# Mutating an antibody Fv against a Burkholderiales DNA polymerase beta domain protein

The target is the DNA polymerase, beta domain protein region from Burkholderiales.

Target sequence: MGMLDTEVSTAIQAFLVKARRVMPIERAFVYGSRARGDARPDSDVDVAVILPGTRGDLIETQRTLSNTAFDVLLETGQLVSPTPIWEEDWEHPEHYTNPRFIKNVRRDGIPV

Starting Fv, numbered sequentially along each chain: VH: EVKLQESGPSLVKPSQTLSLTCSVTGDSIEFDGWSWIRQFPGNRLEYMGFVGIKDRKNYNPSLKSRISITRDTSKNQYYLDLNSVTTEDTAVYYCANDTRGYWGQGTTVTVSS VL: DIELTQSPATLSVTPGNSVSISCRASQSIGEVLGLIVLFWYQQKSHESPRLLIKYANQLESGIPSRFSGSGSGTDFTLSINSVETEDLAVYFCQQMDPKGFTFGGGTKLEIK

Predicted starting complex, target first:
């Protein structure tokens, strides 16, 4: 719950349960406006999803996460916006296309 | 493997309530949406509604006045109640999680005197 | 509600030839997370519907690659390359707008 209201927390839990059916997820973080505390009621829920190992197929992984997020939207009314980050990039942001993004999630992200 | 199984009466009289149960095995129903869909003679499919997370409901507007879809997570079941049935409600009734592609086998319900 | 109109109602084809089935929506099918919420199902005699295509163009796992989906806005197509005798079925499109889900009227594929 923490800084996140009950409806948002429910949607995040549903998203993670569903996503874990089809991929190993080590950790997840809420980031963006909801992590900073400046979200509007209609803001998306930005979720970084940490996957084990080295970088896999980004296109297919994003597609699977987007399909899952749509199910959650239908079932809760809340839009979750997922971003996959592999553990290798999470631990070594200097090799990621946008190192600042990972650094910001590490600094500001709310573990979920 | 997720499996869905419809159960309930095969014959219901006009003006009565049609009550069906869907039993789900292989996964918890708590974090999904669970649908009822019916198929009329002549193959036409009609989406009836779903019950979702925290009992969120979404009903077909044409049925909204007489439909109720509920769930019991402790039994891993969800239910259809359709009030005031007529012969036009004769159909095969399916329970489904349609975004995941899971459908029951269907149960034929005839509404007749 | 978004009405879906399928054409043709019945289609007769010789095995080995290709076919296309049209699904037209009364309103544009919008995108959520880059997903077009239109689905295609196959229903063989005395069976429940079987999911073929998710999100307009994503082939469901276990479905032969001769099936494909395309389209956006109001016009959608299911294509079957090199039809096989086992493809004898009725085919349905479905849209999943959060405000209401609807099915097309079906297209019966007959094998000559």
């Amino acid at each position: 719950m923490g800084m996140l209201d009950t409806e948002v927390s429910t949607a995040i839990q549903a998203f993670l349960v569903k996503a874990r059916r089809v991929m190993p997820i080590e950790r997840a973080f809420v980031y963006g406006s909801r992590a900073r505390g400046d979200a509007r009621p209609d803001s998306d829920v930005d979720v970084a999803v940490i996957l084990p190992g080295t970088r896999g197929d980004l296109i297919e992984t994003q597609r699977t996460l987007s399909n899952t997020a749509f199910d959650v939207l239908l079932e809760t009314g809340q839009l979750v916006s997922p971003t996959p980050i592999w553990e290798e990039d999470w631990e070594h942001p200097e090799h990621y296309t946008n190192p600042r993004f990972i650094k910001n999630v590490r600094r500001d992200g709310i573990p979920v | 493997e997720v499996k869905l199984q419809e159960s309930g009466p095969s014959l219901v009289k006009p003006s009565q309530t049609l009550s069906l149960t869907c039993s789900v095995t292989g996964d918890s129903i708590e974090f999904d949406g669970w649908s009822w869909i019916r198929q009329f003679p002549g193959n036409r499919l009609e989406y009836m509604g779903f019950v979702g997370i925290k009992d969120r409901k979404n009903y077909n507007p044409s049925l909204k006045s007489r439909i109720s879809i509920t769930r019991d997570t402790s039994k891993n079941q969800y239910y259809l109640d359709l009030n005031s049935v007529t012969t036009e409600d004769t159909a095969v009734y399916y329970c489904a999680n349609d975004t995941r592609g899971y459908w029951g086998q269907g149960t034929t319900v005839t509404v007749s005197s | 509600d978004i009405e879906l109109t399928q054409s043709p109602a019945t289609l007769s084809v010789t095995p080995g030839n290709s076919v296309s089935i049209s699904c037209r929506a009364s309103q544009s099918i919008g995108e959520v997370l880059g997903l077009i919420v239109l689905f295609w199902y196959q229903q063989k005699s005395h069976e429940s519907p079987r999911l073929l295509i998710k999100y307009a163009n994503q082939l469901e796992s276990g479905i032969p690659s001769r099936f494909s989906g395309s389209g956006s806005g109001t016009d959608f197509t299911l294509s079957i390359n090199s039809v096989e005798t086992e493809d004898l079925a009725v085919y349905f499109c479905q849209q999943m707008d959060p405000k209401g889900f609807t099915f097309g009227g079906g297209t019966k594929l007959e094998i000559k």

All structures and binding effects described here are model predictions, not experimental measurements.

## 1. VH p.Gly33Asp and VL p.Leu35Phe

VH Gly33, in CDR-H1, hydrogen-bonds through its backbone to target Glu75, while VL Leu35, in CDR-L1, rests against target Ser66 and Asn67. Predicted affinity is far lower than for the starting design, which remains the incumbent.

The mutant has no reliable modelled placement, so its contacts are unknown. Aspartate may be repelled by Glu75, or phenylalanine may crowd the target helix.

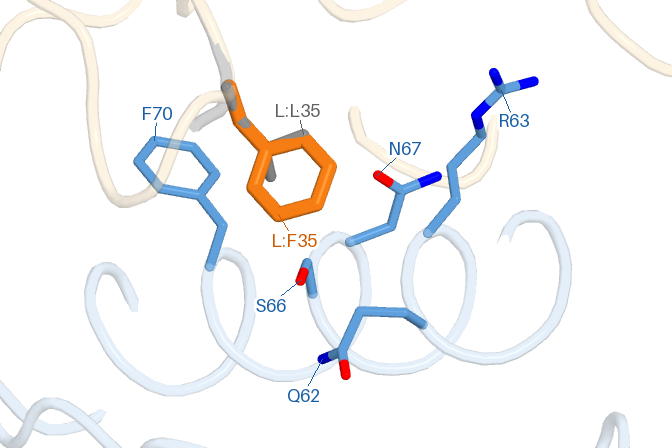
VL p.Leu35Phe near target Ser66, Asn67 and Phe70, overlaid on the incumbent's pose, with the old side chain gray, the new one orange and target residues blue. In every panel, a dashed line is a polar contact in that particular model; some don't hold up in repeat predictions, and the text doesn't count them.

## 2. VH p.Gly33Asp and VL p.Tyr55Asp

The same VH mutation accompanies a change at VL Tyr55, a CDR-L2 residue that contacts target Asn67 and Phe70 and hydrogen-bonds to the Asn67 backbone. Again predicted affinity is much lower.

This complex is also too uncertain to interpret. The shared Asp33 is a suspect, but VL Asp55 gives up an aromatic ring and could bring negative charge close to target Asp71.

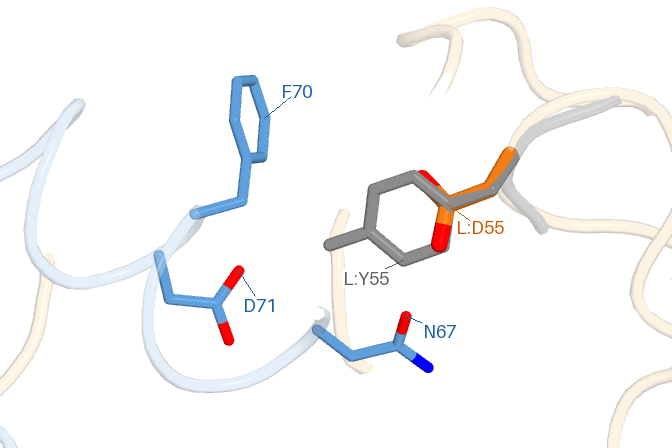
VL p.Tyr55Asp overlaid on the incumbent's pose, with target Asn67, Phe70 and Asp71.

## 3. VH p.Thr99Asn and VL p.Gln58His

VH Thr99, in CDR-H3, touches and hydrogen-bonds to target Asp71. VL Gln58, in CDR-L2, lies against target Arg63 and bonds to Asn67. The mutations leave predicted affinity about the same, and the incumbent stays.

Asn99 preserves the Asp71 bond. His58 keeps only the Arg63 contact, but VL Lys54 and Tyr55 form new hydrogen bonds to Asn67, which may compensate.

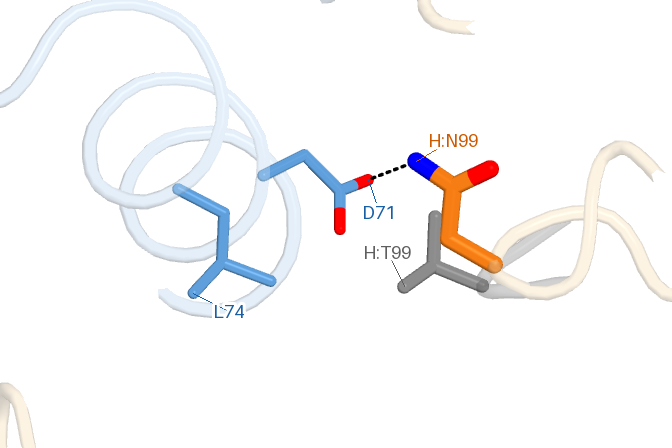
VH p.Thr99Asn beside target Asp71 and Leu74.

## 4. VH p.Gly33His and VL p.Leu35Asn

Histidine replaces the VH glycine bonded to target Glu75, and asparagine the VL leucine on target Ser66 and Asn67. There is little change in predicted affinity, and neither is kept.

His33 meets Leu74 and Glu75, so this position can accommodate a side chain. Asn35 hydrogen-bonds to Asn67. Lost packing elsewhere, including that of VL Pro98 against target Leu74, may offset these gains.

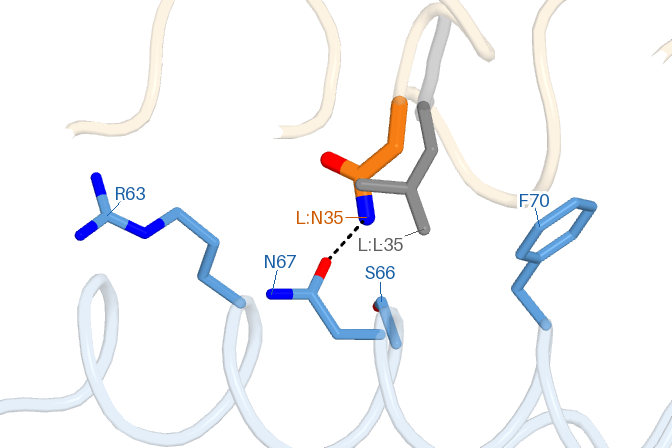
VL p.Leu35Asn with target Arg63, Ser66, Asn67 and Phe70.

## 5. VL p.Tyr55His

This mutation shrinks the ring that spans target Asn67 and Phe70 and bonds to the Asn67 backbone. Predicted affinity is higher, and the mutant becomes the incumbent.

His55 retains Phe70 but releases Asn67, while VL Gln58 gains a hydrogen bond to target Arg63. A compact, polar aromatic ring may suit Phe70 while letting the loop settle better. The improvement belongs to this mutation alone, even though the residue itself touches less of the target.

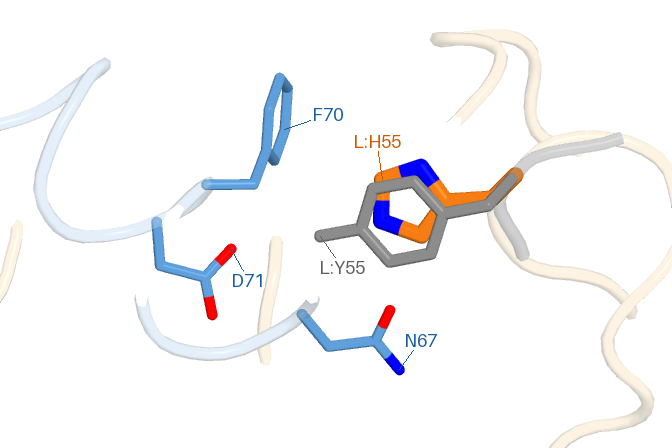
VL p.Tyr55His with target Asn67, Phe70 and Asp71.

## 6. VH p.Phe50Arg and VH p.Arg56Tyr

Both positions lie in CDR-H2, where Phe50 contacts target Leu74 and Arg56 contacts target Thr76. The pair gives higher predicted affinity and is carried forward.

Arg50 still lies against Leu74, presumably using its aliphatic stem. Tyr56 spreads across Glu75, Thr76 and Gly77, where the helix ends. VL Leu33 gains target Ser81, while VH Phe31 leaves target Gln13, Ala14 and Val17. Broader coverage of the helix end may explain the result, but neither mutation can be credited separately.

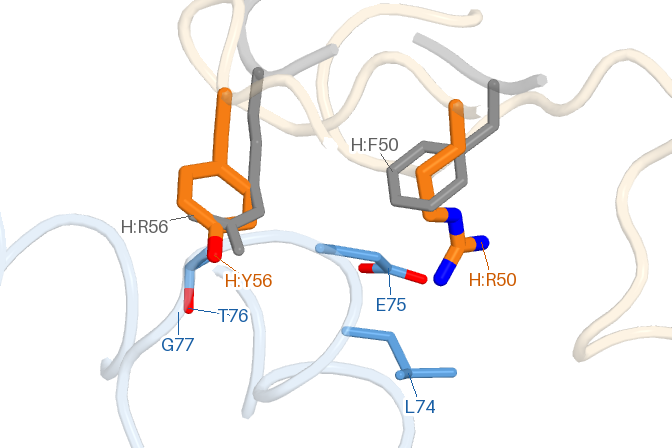
VH p.Phe50Arg and p.Arg56Tyr with target Leu74, Glu75, Thr76 and Gly77.

## 7. VH p.Phe31Tyr and VL p.Leu35Ser

VH Phe31, in CDR-H1, now only grazes target Lys18 and Glu75, and VL Leu35 still covers target Ser66 and Asn67. With these mutations predicted affinity is lower, so the incumbent stands.

Tyr31 hydrogen-bonds to Gln13 and touches Ala14, and Ser35 bonds to Asn67. Serine may be too small to replace leucine's packing, as the larger asparagine was tolerated, though Tyr31 could also be responsible. Added hydrogen bonds need not pay when water competes for the same groups.

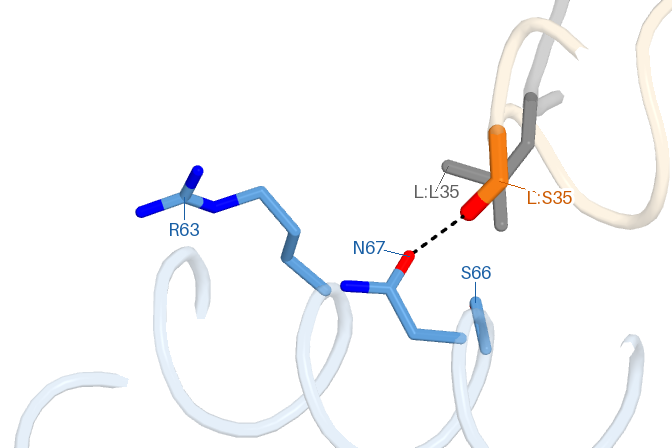
VL p.Leu35Ser with target Arg63, Ser66 and Asn67.

## 8. VH p.Gly33Gln and VH p.Thr99Ala

In the incumbent, Gly33 has only slight contact with target Glu75, and Thr99 sits against target Asp71. Predicted affinity is essentially unchanged, and both mutations are dropped.

Gln33 reaches Leu74 and Glu75, and VH Arg50 gains a bond to the Leu74 backbone. Ala99 gives up Asp71 and merely brushes Leu74. The gains and the loss may cancel.

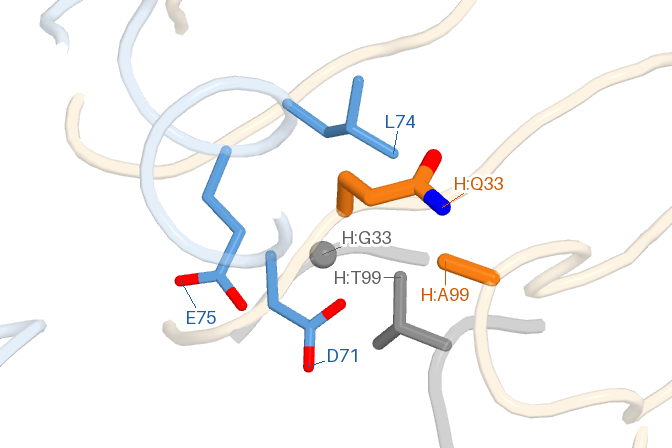
VH p.Gly33Gln and p.Thr99Ala with target Asp71, Leu74 and Glu75.

## 9. VH p.Asp32Gly and VL p.Gln58Ser

VH Asp32, in CDR-H1, forms a salt bridge with target Lys18 but also lies near the negative Glu75. VL Gln58 contacts target Arg63 and bonds to Asn67. Shortening both makes no clear difference to predicted affinity, and the incumbent is retained.

Gly32 hardly reaches Glu75, and Ser58 has no lasting contact. Relief from charge repulsion may balance the lost salt bridge, and the Gln58 contacts appear dispensable.

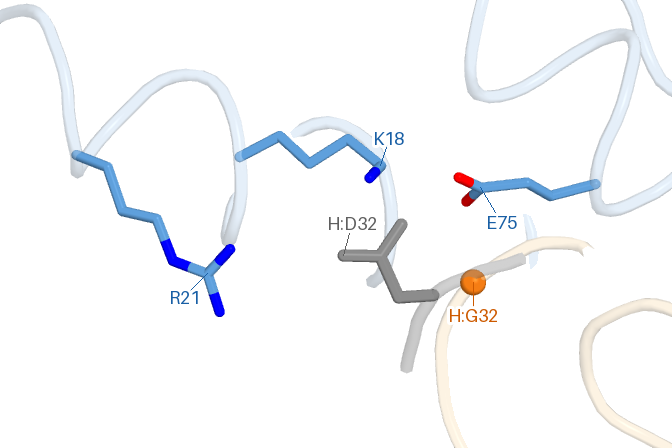
VH p.Asp32Gly with target Lys18, Arg21 and Glu75.

## 10. VH p.Ile53Glu and VH p.Arg100Gln

Ile53, in CDR-H2, touches target Thr10, Glu75 and Thr76 and shares a backbone-to-backbone hydrogen bond with Glu75. Arg100, in CDR-H3, lies near the similarly charged target Arg21. Predicted affinity stays about level, and the mutant is not adopted.

Glu53 keeps the backbone bond and the Thr76 contact but brings negative charge near Glu75. Gln100 only skims Lys18. One charge repulsion may simply have been exchanged for another.

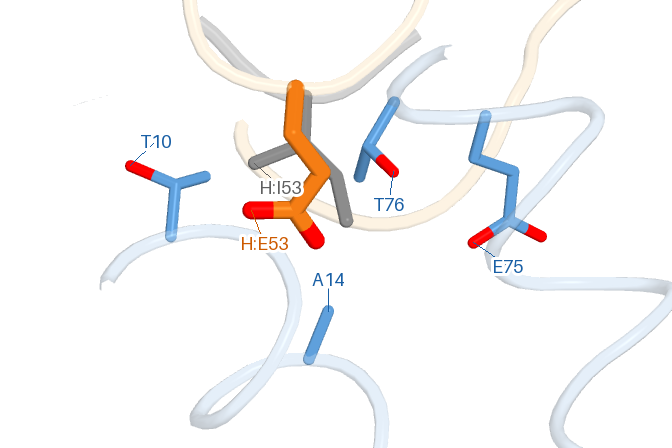
VH p.Ile53Glu with target Thr10, Ala14, Glu75 and Thr76.

## 11. VH p.Thr99Arg and VL p.Phe39Lys

Positive residues replace VH Thr99, against target Asp71, and VL Phe39, a CDR-L1 residue against target Phe70. The result is lower predicted affinity, and the pair is discarded.

Arg99 keeps Asp71 and forms a salt bridge with Glu75, but approaches the positive Lys18. Lys39 makes no stable contact, and VL Val32 and Leu33 lose target Leu73 and Ser81, respectively. Weaker hydrophobic packing, repulsion from Lys18, or both may outweigh the salt bridge.

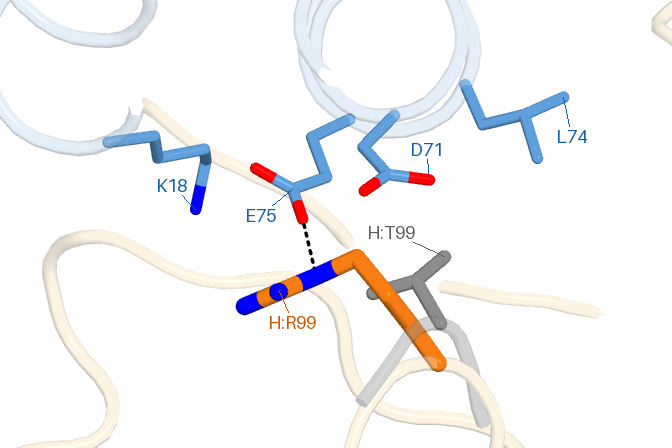
VH p.Thr99Arg with target Lys18, Asp71, Leu74 and Glu75.

## 12. VH p.Gly33Phe and VL p.Pro98Thr

VH Gly33 lightly touches target Glu75, while VL Pro98, in CDR-L3, nestles against target Leu73 and Leu74. Predicted affinity is lower than the incumbent's, which keeps its place.

Phe33 contacts Leu74 and Glu75, as histidine and glutamine did in mutants with unchanged predictions. Thr98 loses both leucines. The missing proline contact is therefore a plausible cause, although a cost from Phe33 cannot be excluded.

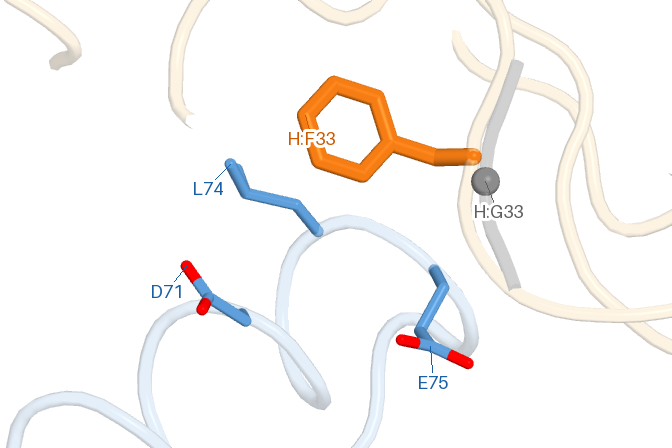
VH p.Gly33Phe with target Asp71, Leu74 and Glu75.

## 13. VH p.Asp32Tyr and VH p.Ile53Ser

These mutations replace the aspartate paired with target Lys18 and the isoleucine spanning target Thr10, Glu75 and Thr76. Predicted affinity scarcely moves, so neither is retained.

Tyr32 lies against Lys18 and Asp71, hydrogen-bonds to Arg21, and bonds through its backbone to Glu75. Ser53 keeps its backbone bond to Glu75 and adds a further hydrogen bond there, but loses both threonines. The new contacts seem only to replace the value of the old ones.

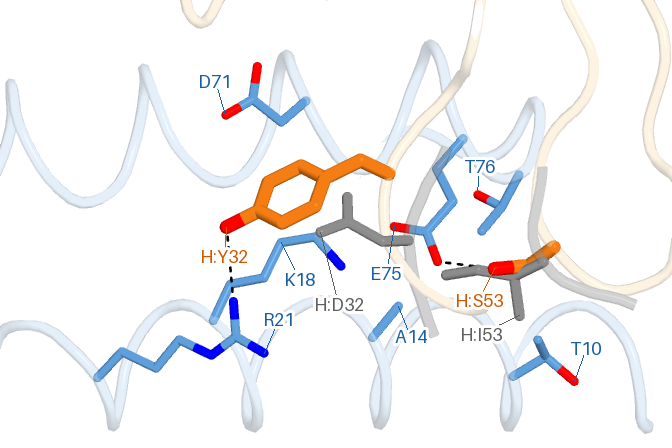
VH p.Asp32Tyr and p.Ile53Ser with target Lys18, Arg21, Asp71, Glu75 and neighboring residues.

## 14. VH p.Arg100Gln and VL p.His55Leu

VH Arg100 sits near target Arg21, and VL His55 rests on target Phe70. This mutant's predicted affinity is far lower, and it is set aside.

Gln100 just reaches Asp71, and Leu55 still contacts Phe70. VH Thr99 loses its packing with Asp71, and VL Leu35 loses Asn67. Because Gln100 was tolerated in mutant 10, suspicion falls on Leu55, which lacks histidine's flat ring and polarity. The contacts do not explain the size of the drop.

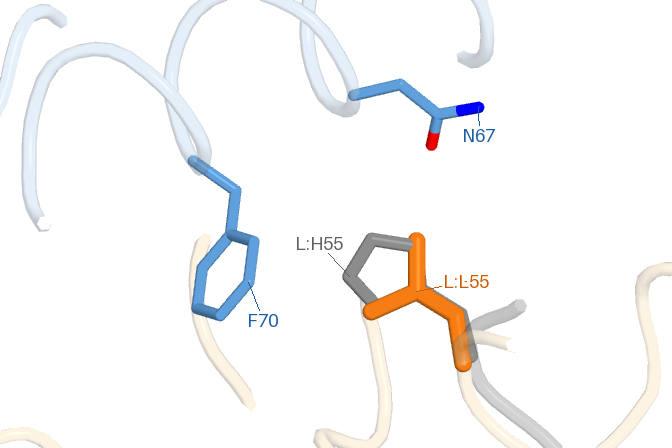
VL p.His55Leu with target Asn67 and Phe70.

## 15. VH p.Tyr56Asn

Tyr56 covers target Glu75, Thr76 and Gly77. With asparagine in its place, predicted affinity is lower, so tyrosine stays.

Asn56 hydrogen-bonds to the Glu75 backbone but loses the broad packing. VH Ile53 gives up its backbone bond to Glu75, while VH Gly33 gains one. This single mutation shows a preference for tyrosine over asparagine, probably because the ring covers more surface.

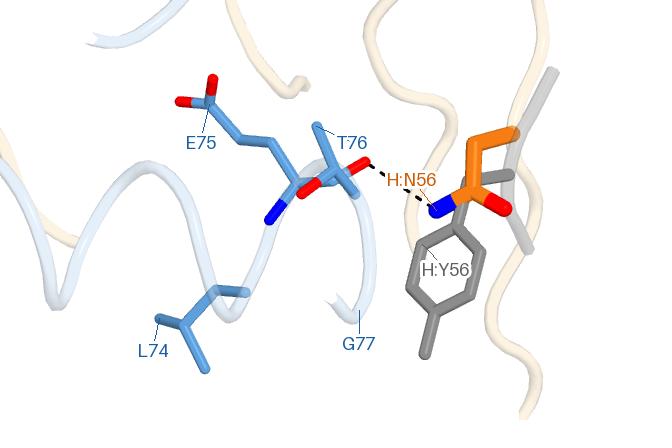
VH p.Tyr56Asn with target Leu74, Glu75, Thr76 and Gly77.

## 16. VL p.Val32Ile

Val32, in CDR-L1, contacts target Phe70 and Leu73. Enlarging it leaves predicted affinity much as before, and valine is retained.

Ile32 keeps both partners and extends to Leu79 on a target strand, while VL Leu33 gains target Ala69. The patch accepts the extra carbon but may already be adequately covered.

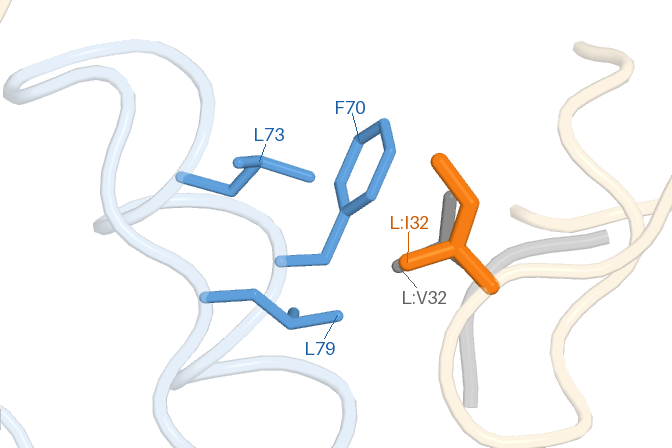
VL p.Val32Ile with target Phe70, Leu73 and Leu79.

## 17. VH p.Arg50Lys and VH p.Ile53Leu

Arg50 lies against target Leu74, and Ile53 contacts target Thr10, Glu75 and Thr76, with its backbone bonded to Glu75. No appreciable change in predicted affinity follows, and the incumbent remains.

Lys50 only brushes Leu74 and Glu75, though VH Asn58 now bonds to the Leu74 backbone. Leu53 shifts toward Thr10 and Ala14. It keeps the Glu75 backbone bond, as glutamate and serine did, which may explain this position's tolerance.

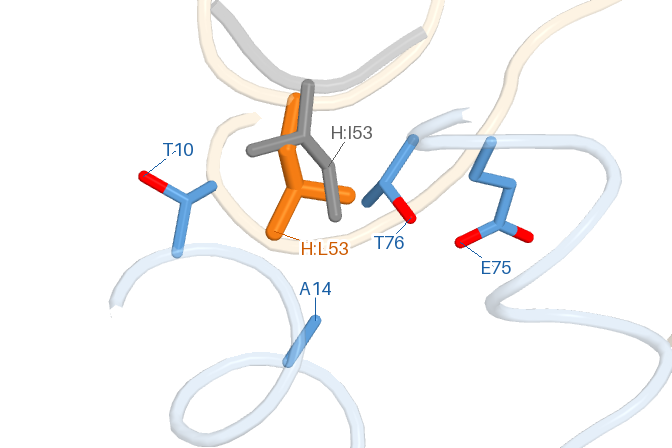
VH p.Ile53Leu with target Thr10, Ala14, Glu75 and Thr76.

## 18. VH p.Gly52Arg and VL p.Gly30Leu

VH Gly52, in CDR-H2, makes only glancing contact with target Glu75, and VL Gly30, in CDR-L1, has no consistent target partner. Predicted affinity is higher, and both mutations enter the incumbent.

Arg52 lies along Glu75 and hydrogen-bonds to the backbone of Glu75 and Thr76. New bonds also join VH Arg50 to the target Leu74 backbone, VH Asp32 to Glu75, and VH Thr99 to Asp71. VH Ile53 loses its backbone bond, and VH Tyr56 leaves Glu75 and Thr76.

Arginine probably suits this site because a helix's C-terminal end exposes carbonyl oxygens that favor positively charged donors. Leu30 still has no regular target contact, but an indirect effect on its loop remains possible.

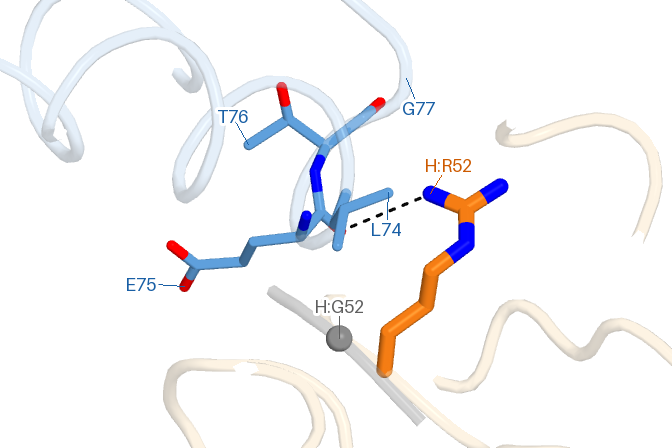
VH p.Gly52Arg with target Leu74, Glu75, Thr76 and Gly77.

## What the target favors

The best design carries VH p.Phe50Arg, p.Gly52Arg and p.Arg56Tyr with VL p.Gly30Leu and p.Tyr55His. Its predicted affinity is far higher than the starting design's, and its interface is modelled with confidence.

Final sequence: VH: EVKLQESGPSLVKPSQTLSLTCSVTGDSIEFDGWSWIRQFPGNRLEYMGRVRIKDYKNYNPSLKSRISITRDTSKNQYYLDLNSVTTEDTAVYYCANDTRGYWGQGTTVTVSS VL: DIELTQSPATLSVTPGNSVSISCRASQSILEVLGLIVLFWYQQKSHESPRLLIKHANQLESGIPSRFSGSGSGTDFTLSINSVETEDLAVYFCQQMDPKGFTFGGGTKLEIK

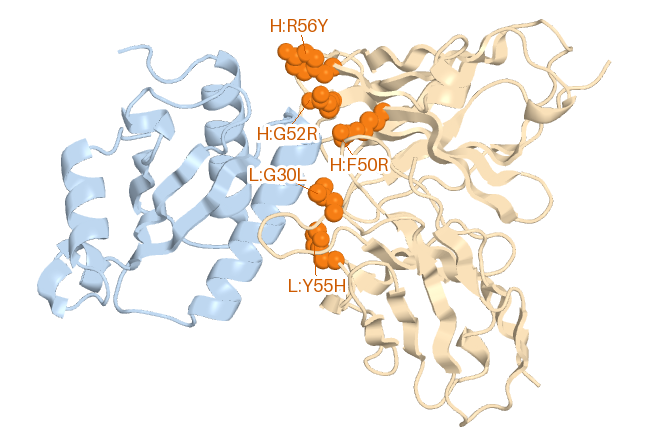
The final complex, with the target pale blue, the binder pale orange and side chains that differ from the start as orange spheres.

The predictions favor hydrophobic coverage of target Phe70, Leu73, Leu74 and Leu79. VL Val32, Leu33, Val37, Phe39, Pro98 and Phe101 provide it, with VL Leu35 covering target Ser66 and Asn67. At VL 55, beside Phe70, histidine is preferred to tyrosine.

At the end of the target helix, the predictions favor long hydrogen-bond donors: VH Arg50 and Arg52 engage the backbone from Leu74 to Thr76. VH 56 favors tyrosine over asparagine, and in the final model it bonds to target Glu7, which also forms a salt bridge with VH Lys54. VH 32, 53 and 99 and VL 58 appear more permissive.

The changes to avoid are those found in mutants with lower predicted affinity, although most were tested only in pairs. They include aspartate at VH 33, aspartate or leucine at VL 55, phenylalanine or serine at VL 35, and polar replacements for VL Phe39 or Pro98. Against this target, the predictions generally do not reward a new hydrogen bond or salt bridge that comes with a loss of hydrophobic packing.